The starting design was a 116-residue nanobody, modelled against a BrnT family toxin from Gammaproteobacteria. It sat side-on, with its CDR2 running along the target's N-terminal strand and its CDR3 reaching a nearby helix. All structures and binding outcomes here were computational predictions, and none came from an assay.

Target sequence: MNITFDPAKDRLNIANHGVSLALAARLEWDLMVCREDDREDYGELRLQCFAPIADQLYCVICIEDDDDYRIISLREATPREVRNYARDRQDW

Starting nanobody, numbered sequentially rather than by an antibody scheme: QVQLQESGGGLVQAGGSLRLSCAASGNTSSIKNMGWYRQAPGKEREFVAGIYRGILVFADSVKGRFTISRDNAKNTVYLQMNSLKPEDTAVYYCAASDEGLKNYYWGQGTQVTVSS

In silico complex, binder last:
């Protein structure tokens, strides 16, 4: 698995959220819960995914290409998103 | 304290290759991630490539042209740059960081110049 991103997006992500997109390499990808991100017509399939690093849940917007991921944004999950993630994992 | 020593920069024609090396020394136990950034004149420093607990991470613009590897015994990271373009001209900085990407150590930088 390889991770890629646009350096301009990385700088914006640091400015907006205080974290580098490279941090996505540390996500627990096996615990990921994803859905299609169709909030706008991006011209490509984007996924909104939630996965932890240690005890902190993150939200990552990404594009899956084979076994590789292109990262668009990365931020800590909100308290509401943490509750939704916990419920989704419990529903089997 | 961690010190990073870069080497391998220089002048090369477009289409050529260079291999950068960065050796880490000192108290390296806190280093979890190593990689490379670059800064061209008048531009902001940008990520190029890194190794983050065995996962390879690349800027879109260098994927497929650059490769990165690490020799753990030597605490050294290598950036193999192939198919170089004039737009790759920059000062390349080795970077090492903690697990959370909060604290960075930086090398002094090595100039890479790609002529057309």
């Amino acid at each position: 698995m390889n991770i890629t991103f646009d350096p301009a997006k990385d700088r914006l992500n640091i400015a907006n959220h205080g974290v580098s997109l490279a941090l996505a390499a540390r996500l627990e990808w096996d615990l990921m819960v994803c859905r299609e991100d169709d909030r706008e017509d991006y011209g490509e399939l984007r996924l909104q995914c939630f996965a932890p690093i240690a005890d902190q849940l993150y939200c990552v917007i990404c594009i899956e290409d084979d076994d590789d991921y292109r990262i668009i944004s990365l931020r800590e999950a909100t308290p509401r998103e943490v509750r939704n993630y916990a419920r989704d994992r419990q529903d089997w | 304290q961690v010190q990073l020593q870069e080497s391998g920069g220089g002048l090369v024609q477009a289409g050529g290759s260079l291999r950068l090396s960065c050796a880490a020394s000192g108290n390296t136990s806190s280093i979890k991630n190593m990689g490379w950034y670059r800064q061209a004149p008048g531009k902001e420093r940008e990520f190029v490539a890194g190794i983050y607990r065995g996962i390879l991470v690349f800027a879109d613009s260098v994927k497929g042209r650059f490769t990165i590897s690490r020799d753990n015994a030597k605490n050294t990271v290598y950036l193999q740059m192939n198919s170089l373009k004039p737009e790759d001209t920059a000062v390349y900085y080795c970077a090492a960081s903690d697990e959370g990407l909060k604290n960075y150590y930086w090398g002094q930088g090595t100039q890479v110049t790609v002529s057309s």

The binder's Leu56, Phe58 and Asp60 paired backbone to backbone with target Ile3 and Phe5, and its Phe47, Ile55 and Val57 packed against that stretch. Binder Tyr52, Arg53, Glu99 and Leu101 met the target helix carrying Ala22, Leu23, Ala25 and Arg26. From the framework, Glu44, Asp60 and Lys63 formed salt bridges with target Arg11, Arg70 and Asp68, respectively. Each round mutated the baseline, meaning the best binder up to that point.

Round 1 made Y52R/F58V in CDR2. Tyr52 had rested on target Ala22 and Ala25, and Phe58 had hydrogen-bonded through its backbone to target Ile3 and Phe5. The predicted outcome was a steep decline in binding. The variant could not be placed reliably on the target. A positive charge near target Arg26 may have been unwelcome, though the loss of the Phe58 ring could also have been responsible.

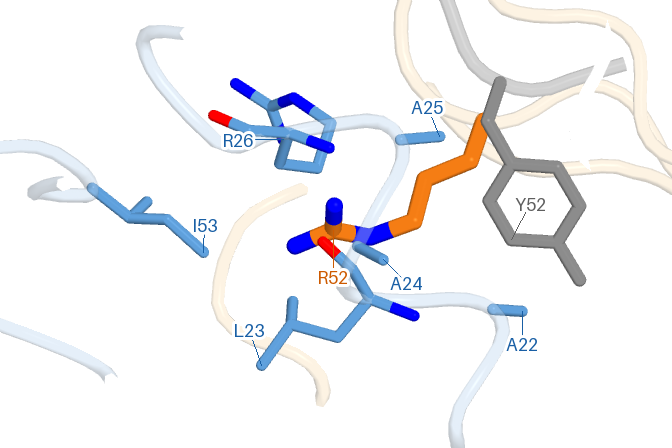
Y52R laid onto the earlier pose beside target Ala22, Ala25 and Arg26, with the old side chain gray, the new one orange and target residues blue. These views use one predicted model apiece and draw its polar contacts as dashes; only those that persist from model to model count as bonds in the text.

Round 2 tried S30G/R53D. Ser30 in CDR1 had no steady contact, while Arg53 in CDR2 lay against target Arg26, like charge beside like charge. By prediction, this was a gain for binding. Asp53 kept the packing and formed a salt bridge with Arg26, and Gly30 stayed clear of the target. Replacing repulsion with attraction was the likely reason, although R53D was not tested alone. Both mutations entered the baseline.

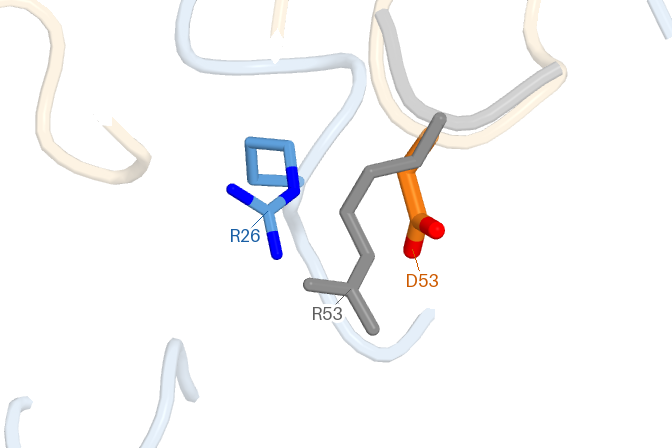
R53D next to target Arg26.

Round 3 combined F58R/A59V. Phe58 had paired with the target strand, and Ala59 had touched target Pro7. The variant showed greatly reduced predicted binding. No dependable pose emerged. A charged side chain and a branched one, introduced together, may have disturbed the pairing segment.

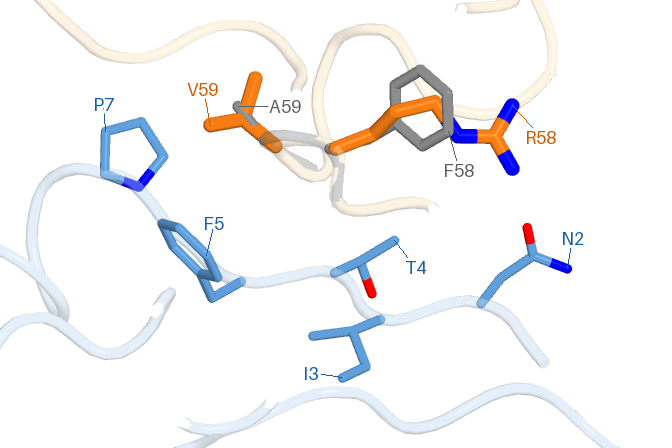
F58R/A59V along target Asn2 to Phe5 and Pro7.

Round 4 brought D53L/A59P/G100Y. Asp53 had bridged to target Arg26, Ala59 had met target Pro7, and Gly100 in CDR3 had grazed target Leu23. With these swapped in, the binder was predicted to be much weaker. Leu53 had no steady contact, Pro59 packed on target Phe5 and Pro7, and Tyr100 reached target Ala54. Some contacts appeared elsewhere, but binder Glu44 and Glu46 lost contacts with target Arg11 and Pro7. The new packing probably could not repay the lost salt bridges.

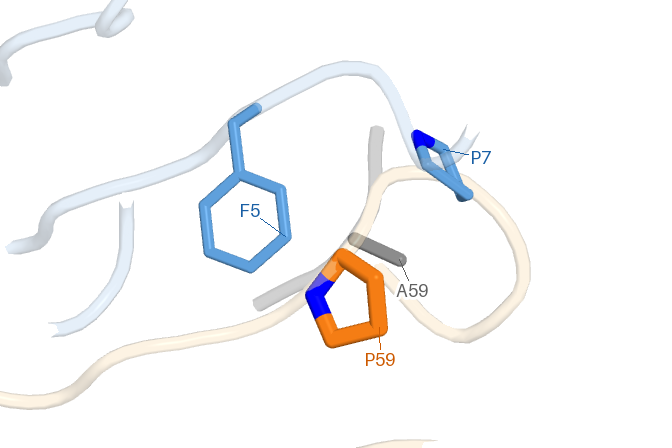
A59P against target Phe5 and Pro7.

Round 5 tested Y52F/F58I/L101I. Tyr52 had covered target Ala22 and Ala25, Phe58 had paired with the strand, and Leu101 in CDR3 had packed on target Ala22 and Leu23. As a result of the mutations, computed affinity fell sharply. The complex had no trustworthy pose, so there were no contacts to explain why such conservative substitutions fared this way.

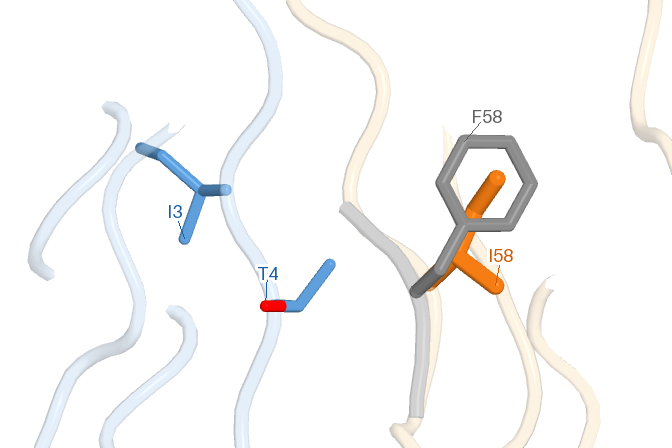
F58I beside target Ile3 and Thr4.

Round 6 introduced I55R/A59L in CDR2. Ile55 had nestled among target Met1, Ile3 and Ala25, and Ala59 had leaned on target Pro7. Against the baseline, the variant lost heavily on predicted affinity. Its position on the target was again uncertain. Arginine was plausibly a poor match for that nonpolar patch, and leucine may have been too large beside Pro7.

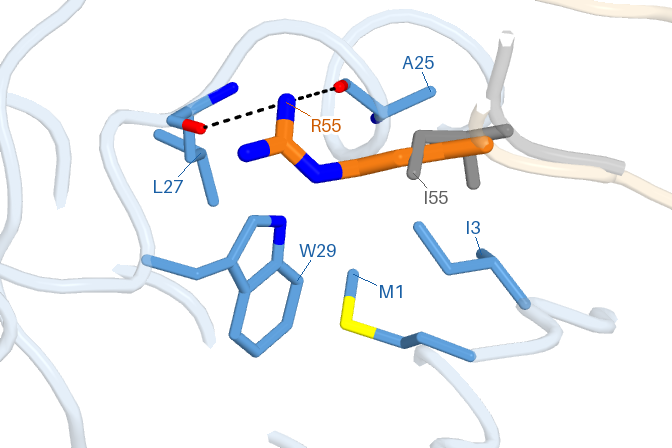
I55R near target Met1, Ile3, Ala25, Leu27 and Trp29.

Round 7 made I55F/L101G. Ile55 had contacted target Met1, Ile3 and Ala25, and Leu101 had contacted target Ala22 and Leu23. The modelled outcome was a large decline in binding. Phe55 kept only Ala25, and Gly101 merely brushed the target. The binder shifted, picking up other contacts but losing the backbone bond from its Leu56 to target Ile3 and the salt bridge from its Glu46 to target Arg11. Extra bulk at one site and a missing side chain at the other probably unseated it.

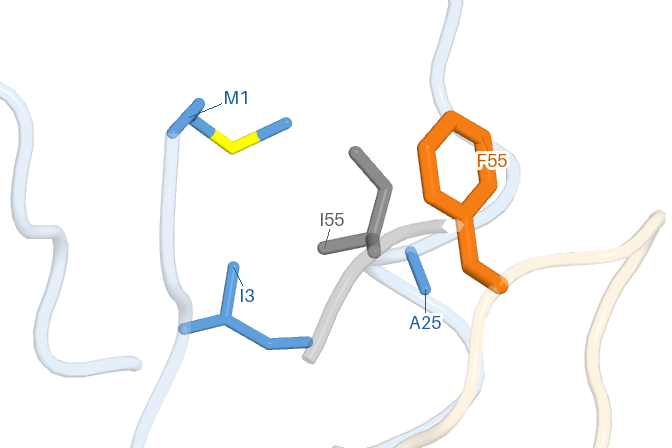
I55F with target Met1, Ile3 and Ala25.

Round 8 paired F58W/L101D. Phe58 had bonded to the target strand, and Leu101 had lain on target Ala22 and Leu23. In the prediction, this was a major loss for binding. No credible pose was found. Aspartate seemed ill suited to a nonpolar contact, and the larger ring may have added to the problem.

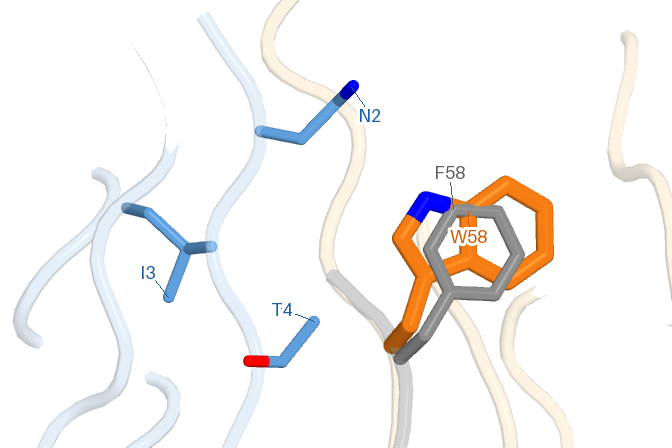
F58W alongside target Asn2, Ile3 and Thr4.

Round 9 tried Y52M/L56Y. Tyr52 had packed on target Ala22 and Ala25, and Leu56 had made a backbone hydrogen bond with target Ile3. The variant showed essentially unchanged predicted binding and was not kept. Met52 covered the same alanines, and Tyr56 preserved the bond. This suggested that position 52 needed neither a ring nor a hydroxyl, and that position 56 could accept a larger side chain.

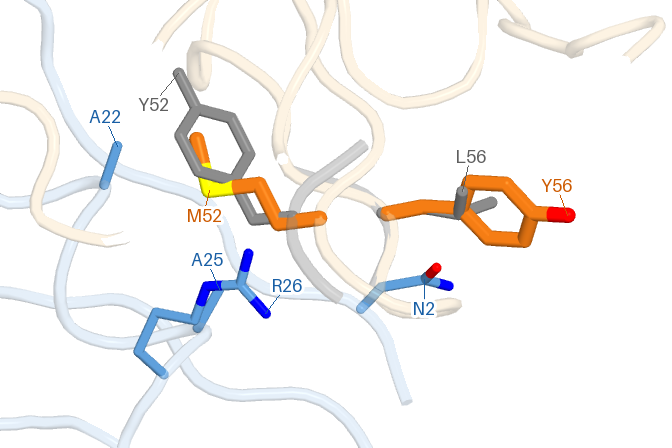
Y52M/L56Y with target Asn2, Ala22, Ala25 and Arg26.

Round 10 combined F58M/G100P. Phe58 had paired with target Ile3 and Phe5, and Gly100 had only skimmed target Leu23. With these swapped in, the binder ended up weaker in the prediction. Met58 retained the backbone bonds, while Pro100 had no steady contact. So small a change in contacts explained little, though proline may have restricted the shape of CDR3.

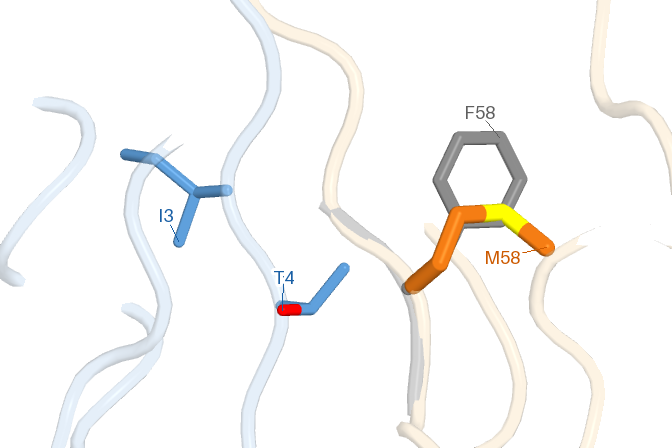
F58M next to target Ile3 and Thr4.

Round 11 tested Y52F/D53N/E99R. Tyr52 had sat on target Ala22 and Ala25, and both Asp53 and CDR3's Glu99 had formed salt bridges with target Arg26. As a result of the mutations, predicted affinity dropped steeply. Phe52 kept its packing, but Asn53 offered Arg26 a hydrogen bond in place of the bridge, and Arg99 put a like charge beside it. Binder Glu46 also lost its bridge to target Arg11. Turning the surroundings of Arg26 from negative to positive was the probable cause.

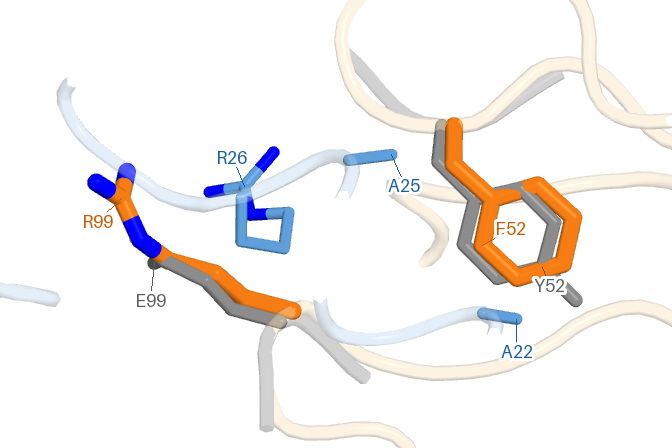
Y52F/E99R around target Ala22, Ala25 and Arg26.

Round 12 introduced D53Q/L101V. Asp53 had bridged to target Arg26, and Leu101 had spanned target Ala22 and Leu23. Against the baseline, the variant lost by a wide margin on computed affinity. Gln53 hardly reached Arg26, Val101 held only Leu23, and binder Asp60 stopped packing on target Arg70. The neutral amide and the shorter side chain together probably loosened the hold on the helix.

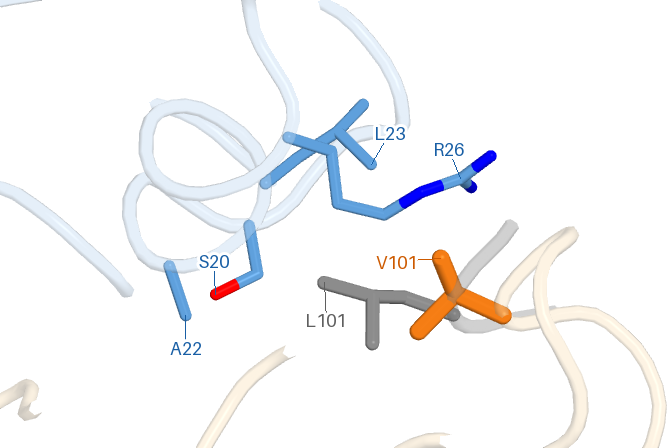
L101V near target Ser20, Ala22, Leu23 and Arg26.

Round 13 made Y52D/L56N/F58S. Tyr52 had covered target Ala22 and Ala25, while Leu56 and Phe58 had paired with the target strand. The predicted outcome was a severe decline in binding. The backbone bonds survived. Asp52 left the alanines and bridged to target Arg26, but binder Asp53 lost its own bridge, and binder Ile55 lost target Met1. The variant appeared to have given up nonpolar packing just to move a salt bridge.

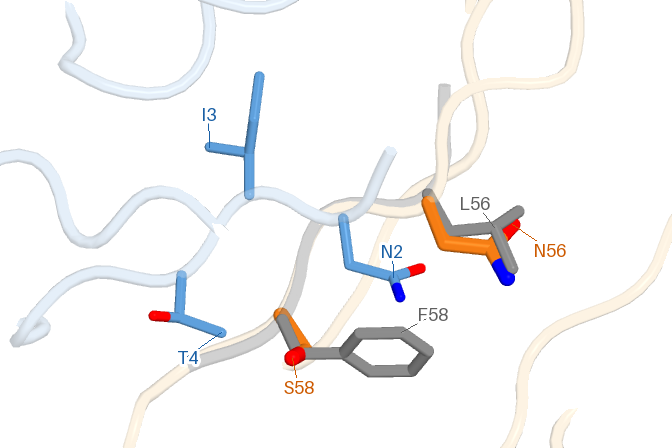
L56N/F58S along target Asn2, Ile3 and Thr4.

Round 14 tried Y52L/I55V/E99D. Tyr52 had touched target Ala22 and Ala25, Ile55 had touched target Met1, Ile3 and Ala25, and Glu99 had held target Arg26 by packing, a salt bridge and a backbone hydrogen bond. As modelled, this was a gain for binding. The smaller residues kept all those contacts, and binder Lys102 gained a hydrogen bond to the backbone of target Gly18. Trimming may have allowed a closer fit, but no single mutation could be credited. All three joined the baseline.

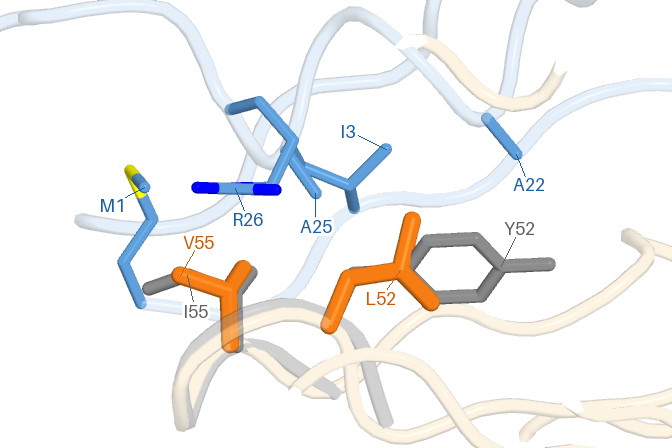
Y52L/I55V with target Met1, Ile3, Ala22, Ala25 and Arg26.

Round 15 combined L56K/V57I in CDR2. Leu56 had bonded to the backbone of target Ile3, and Val57 had packed on target Ile3, Phe5 and Ala22. The variant showed much lower predicted binding. Lys56 kept the bond and Ile57 added target Ala25, but the salt bridges from binder Glu46 to target Arg11 and from binder Lys63 to target Asp68 disappeared. The added bulk or charge may have nudged the framework out of position.

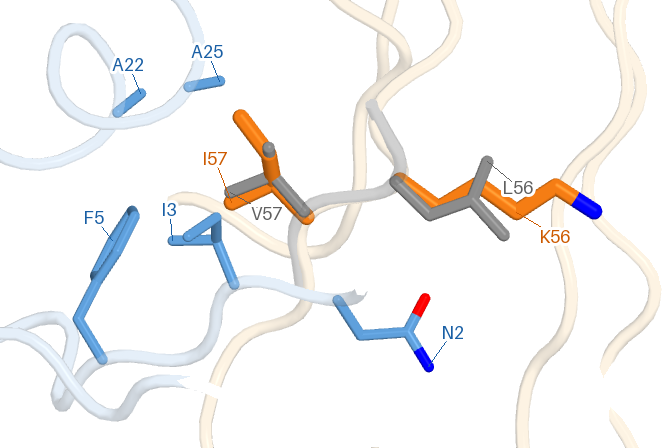
L56K/V57I with target Asn2, Ile3, Phe5, Ala22 and Ala25.

Round 16 tested L52V/D99E. Leu52 had packed on target Ala22 and Ala25, and Asp99 had gripped target Arg26. With these swapped in, the binder was predicted to be stronger, and the variant became the baseline. Val52 touched only Ala25, the restored Glu99 kept every interaction with Arg26, and binder Asp53 lost its salt bridge. The contacts did not explain the gain, although valine's preference for strand conformations might have helped.

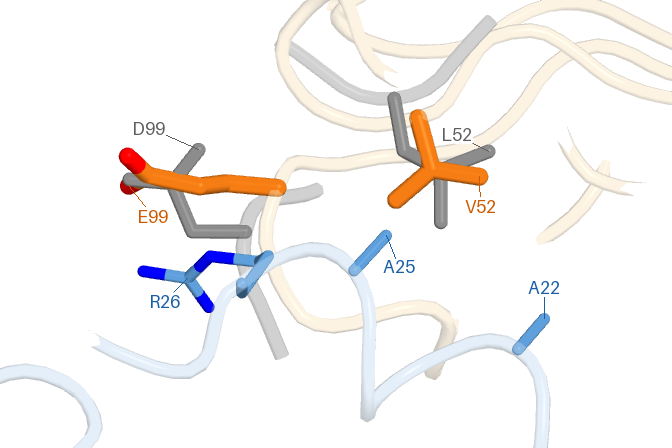
L52V/D99E beside target Ala22, Ala25 and Arg26.

Round 17 introduced D53S/L56V/A59S. Asp53 had packed on target Arg26, Leu56 had paired with target Ile3, and Ala59 had met target Pro7. As a result of the mutations, expected affinity decreased. Val56 and Ser59 kept their contacts, and binder Asp60 added one with target Asp6, but Ser53 scarcely touched Arg26. A negative charge near that arginine may have been useful even without a salt bridge.

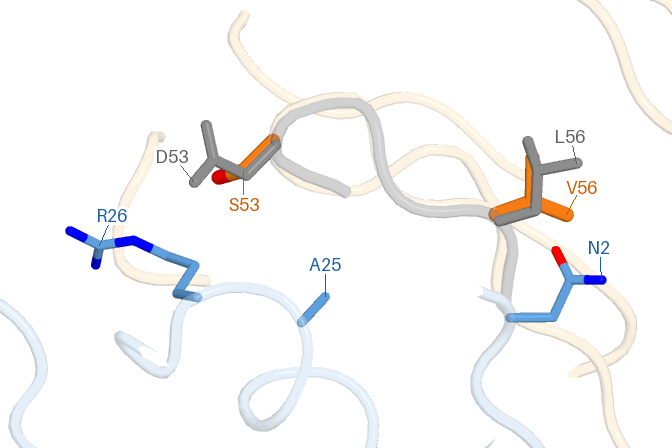
D53S/L56V with target Asn2, Ala25 and Arg26.

Round 18 made V52I/V55F/F58L. Val52 had touched target Ala25, Val55 had fitted among target Met1, Ile3 and Ala25, and Phe58 had paired with the strand. Against the baseline, the variant lost badly on predicted affinity. Ile52 reached target Ala22 as well, and Leu58 kept the backbone bonds, but Phe55 lost Ile3. The same contact had vanished with phenylalanine in round 7, suggesting that the ring fitted this patch poorly.

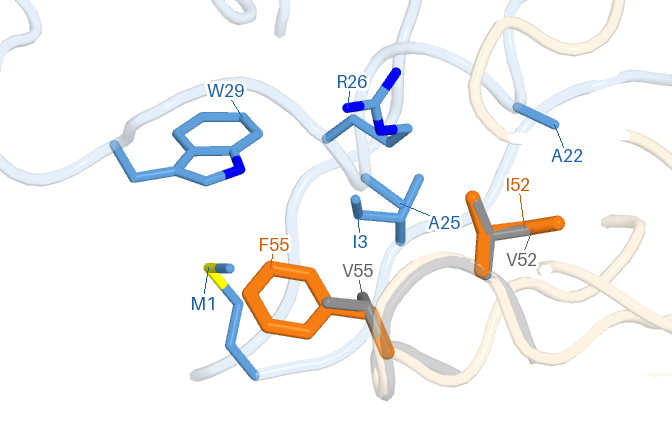
V52I/V55F with target Met1, Ile3, Ala22, Ala25, Arg26 and Trp29.

The best design overall came from round 16 and carried S30G/Y52V/R53D/I55V relative to the start. It was predicted to bind far better than the starting nanobody, with a confidently modelled interface.

Final sequence: QVQLQESGGGLVQAGGSLRLSCAASGNTSGIKNMGWYRQAPGKEREFVAGIVDGVLVFADSVKGRFTISRDNAKNTVYLQMNSLKPEDTAVYYCAASDEGLKNYYWGQGTQVTVSS

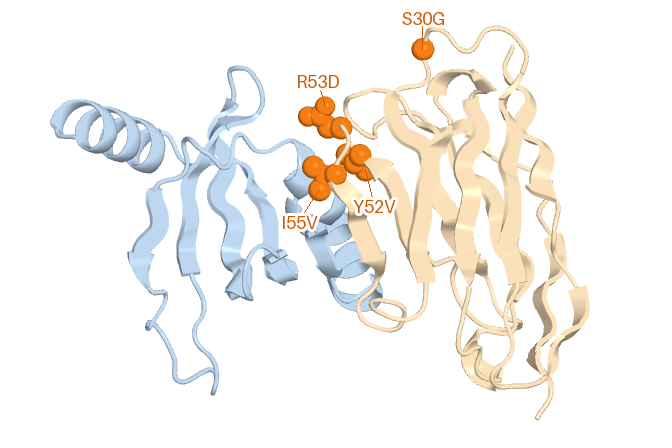
The final complex, with the target pale blue, the binder pale orange and the side chains that differ from the start as orange spheres.

Taken together, the predictions favored a binder that paired with the target's N-terminal strand through positions 56, 58 and 60, with Phe47 and Val57 packing alongside. The framework salt bridges to target Arg11, Arg70 and Asp68 were retained too. Every variant that replaced binder Phe58 or Ala59 did worse, even when the backbone bonds survived. Since mutations always came in groups, that was grounds for keeping these residues rather than proof that each was essential.

Over the nonpolar surface formed by target Met1, Ile3, Ala22 and Ala25, the predictions favored compact aliphatic side chains, with valine at binder positions 52 and 55. Near target Arg26 they favored acidic residues at binder positions 53 and 99, and against target Leu23 they favored keeping Leu101. The features to avoid were positive charge beside Arg26, a ring or arginine at position 55, and charged residues in place of nonpolar packing at positions 52 and 101.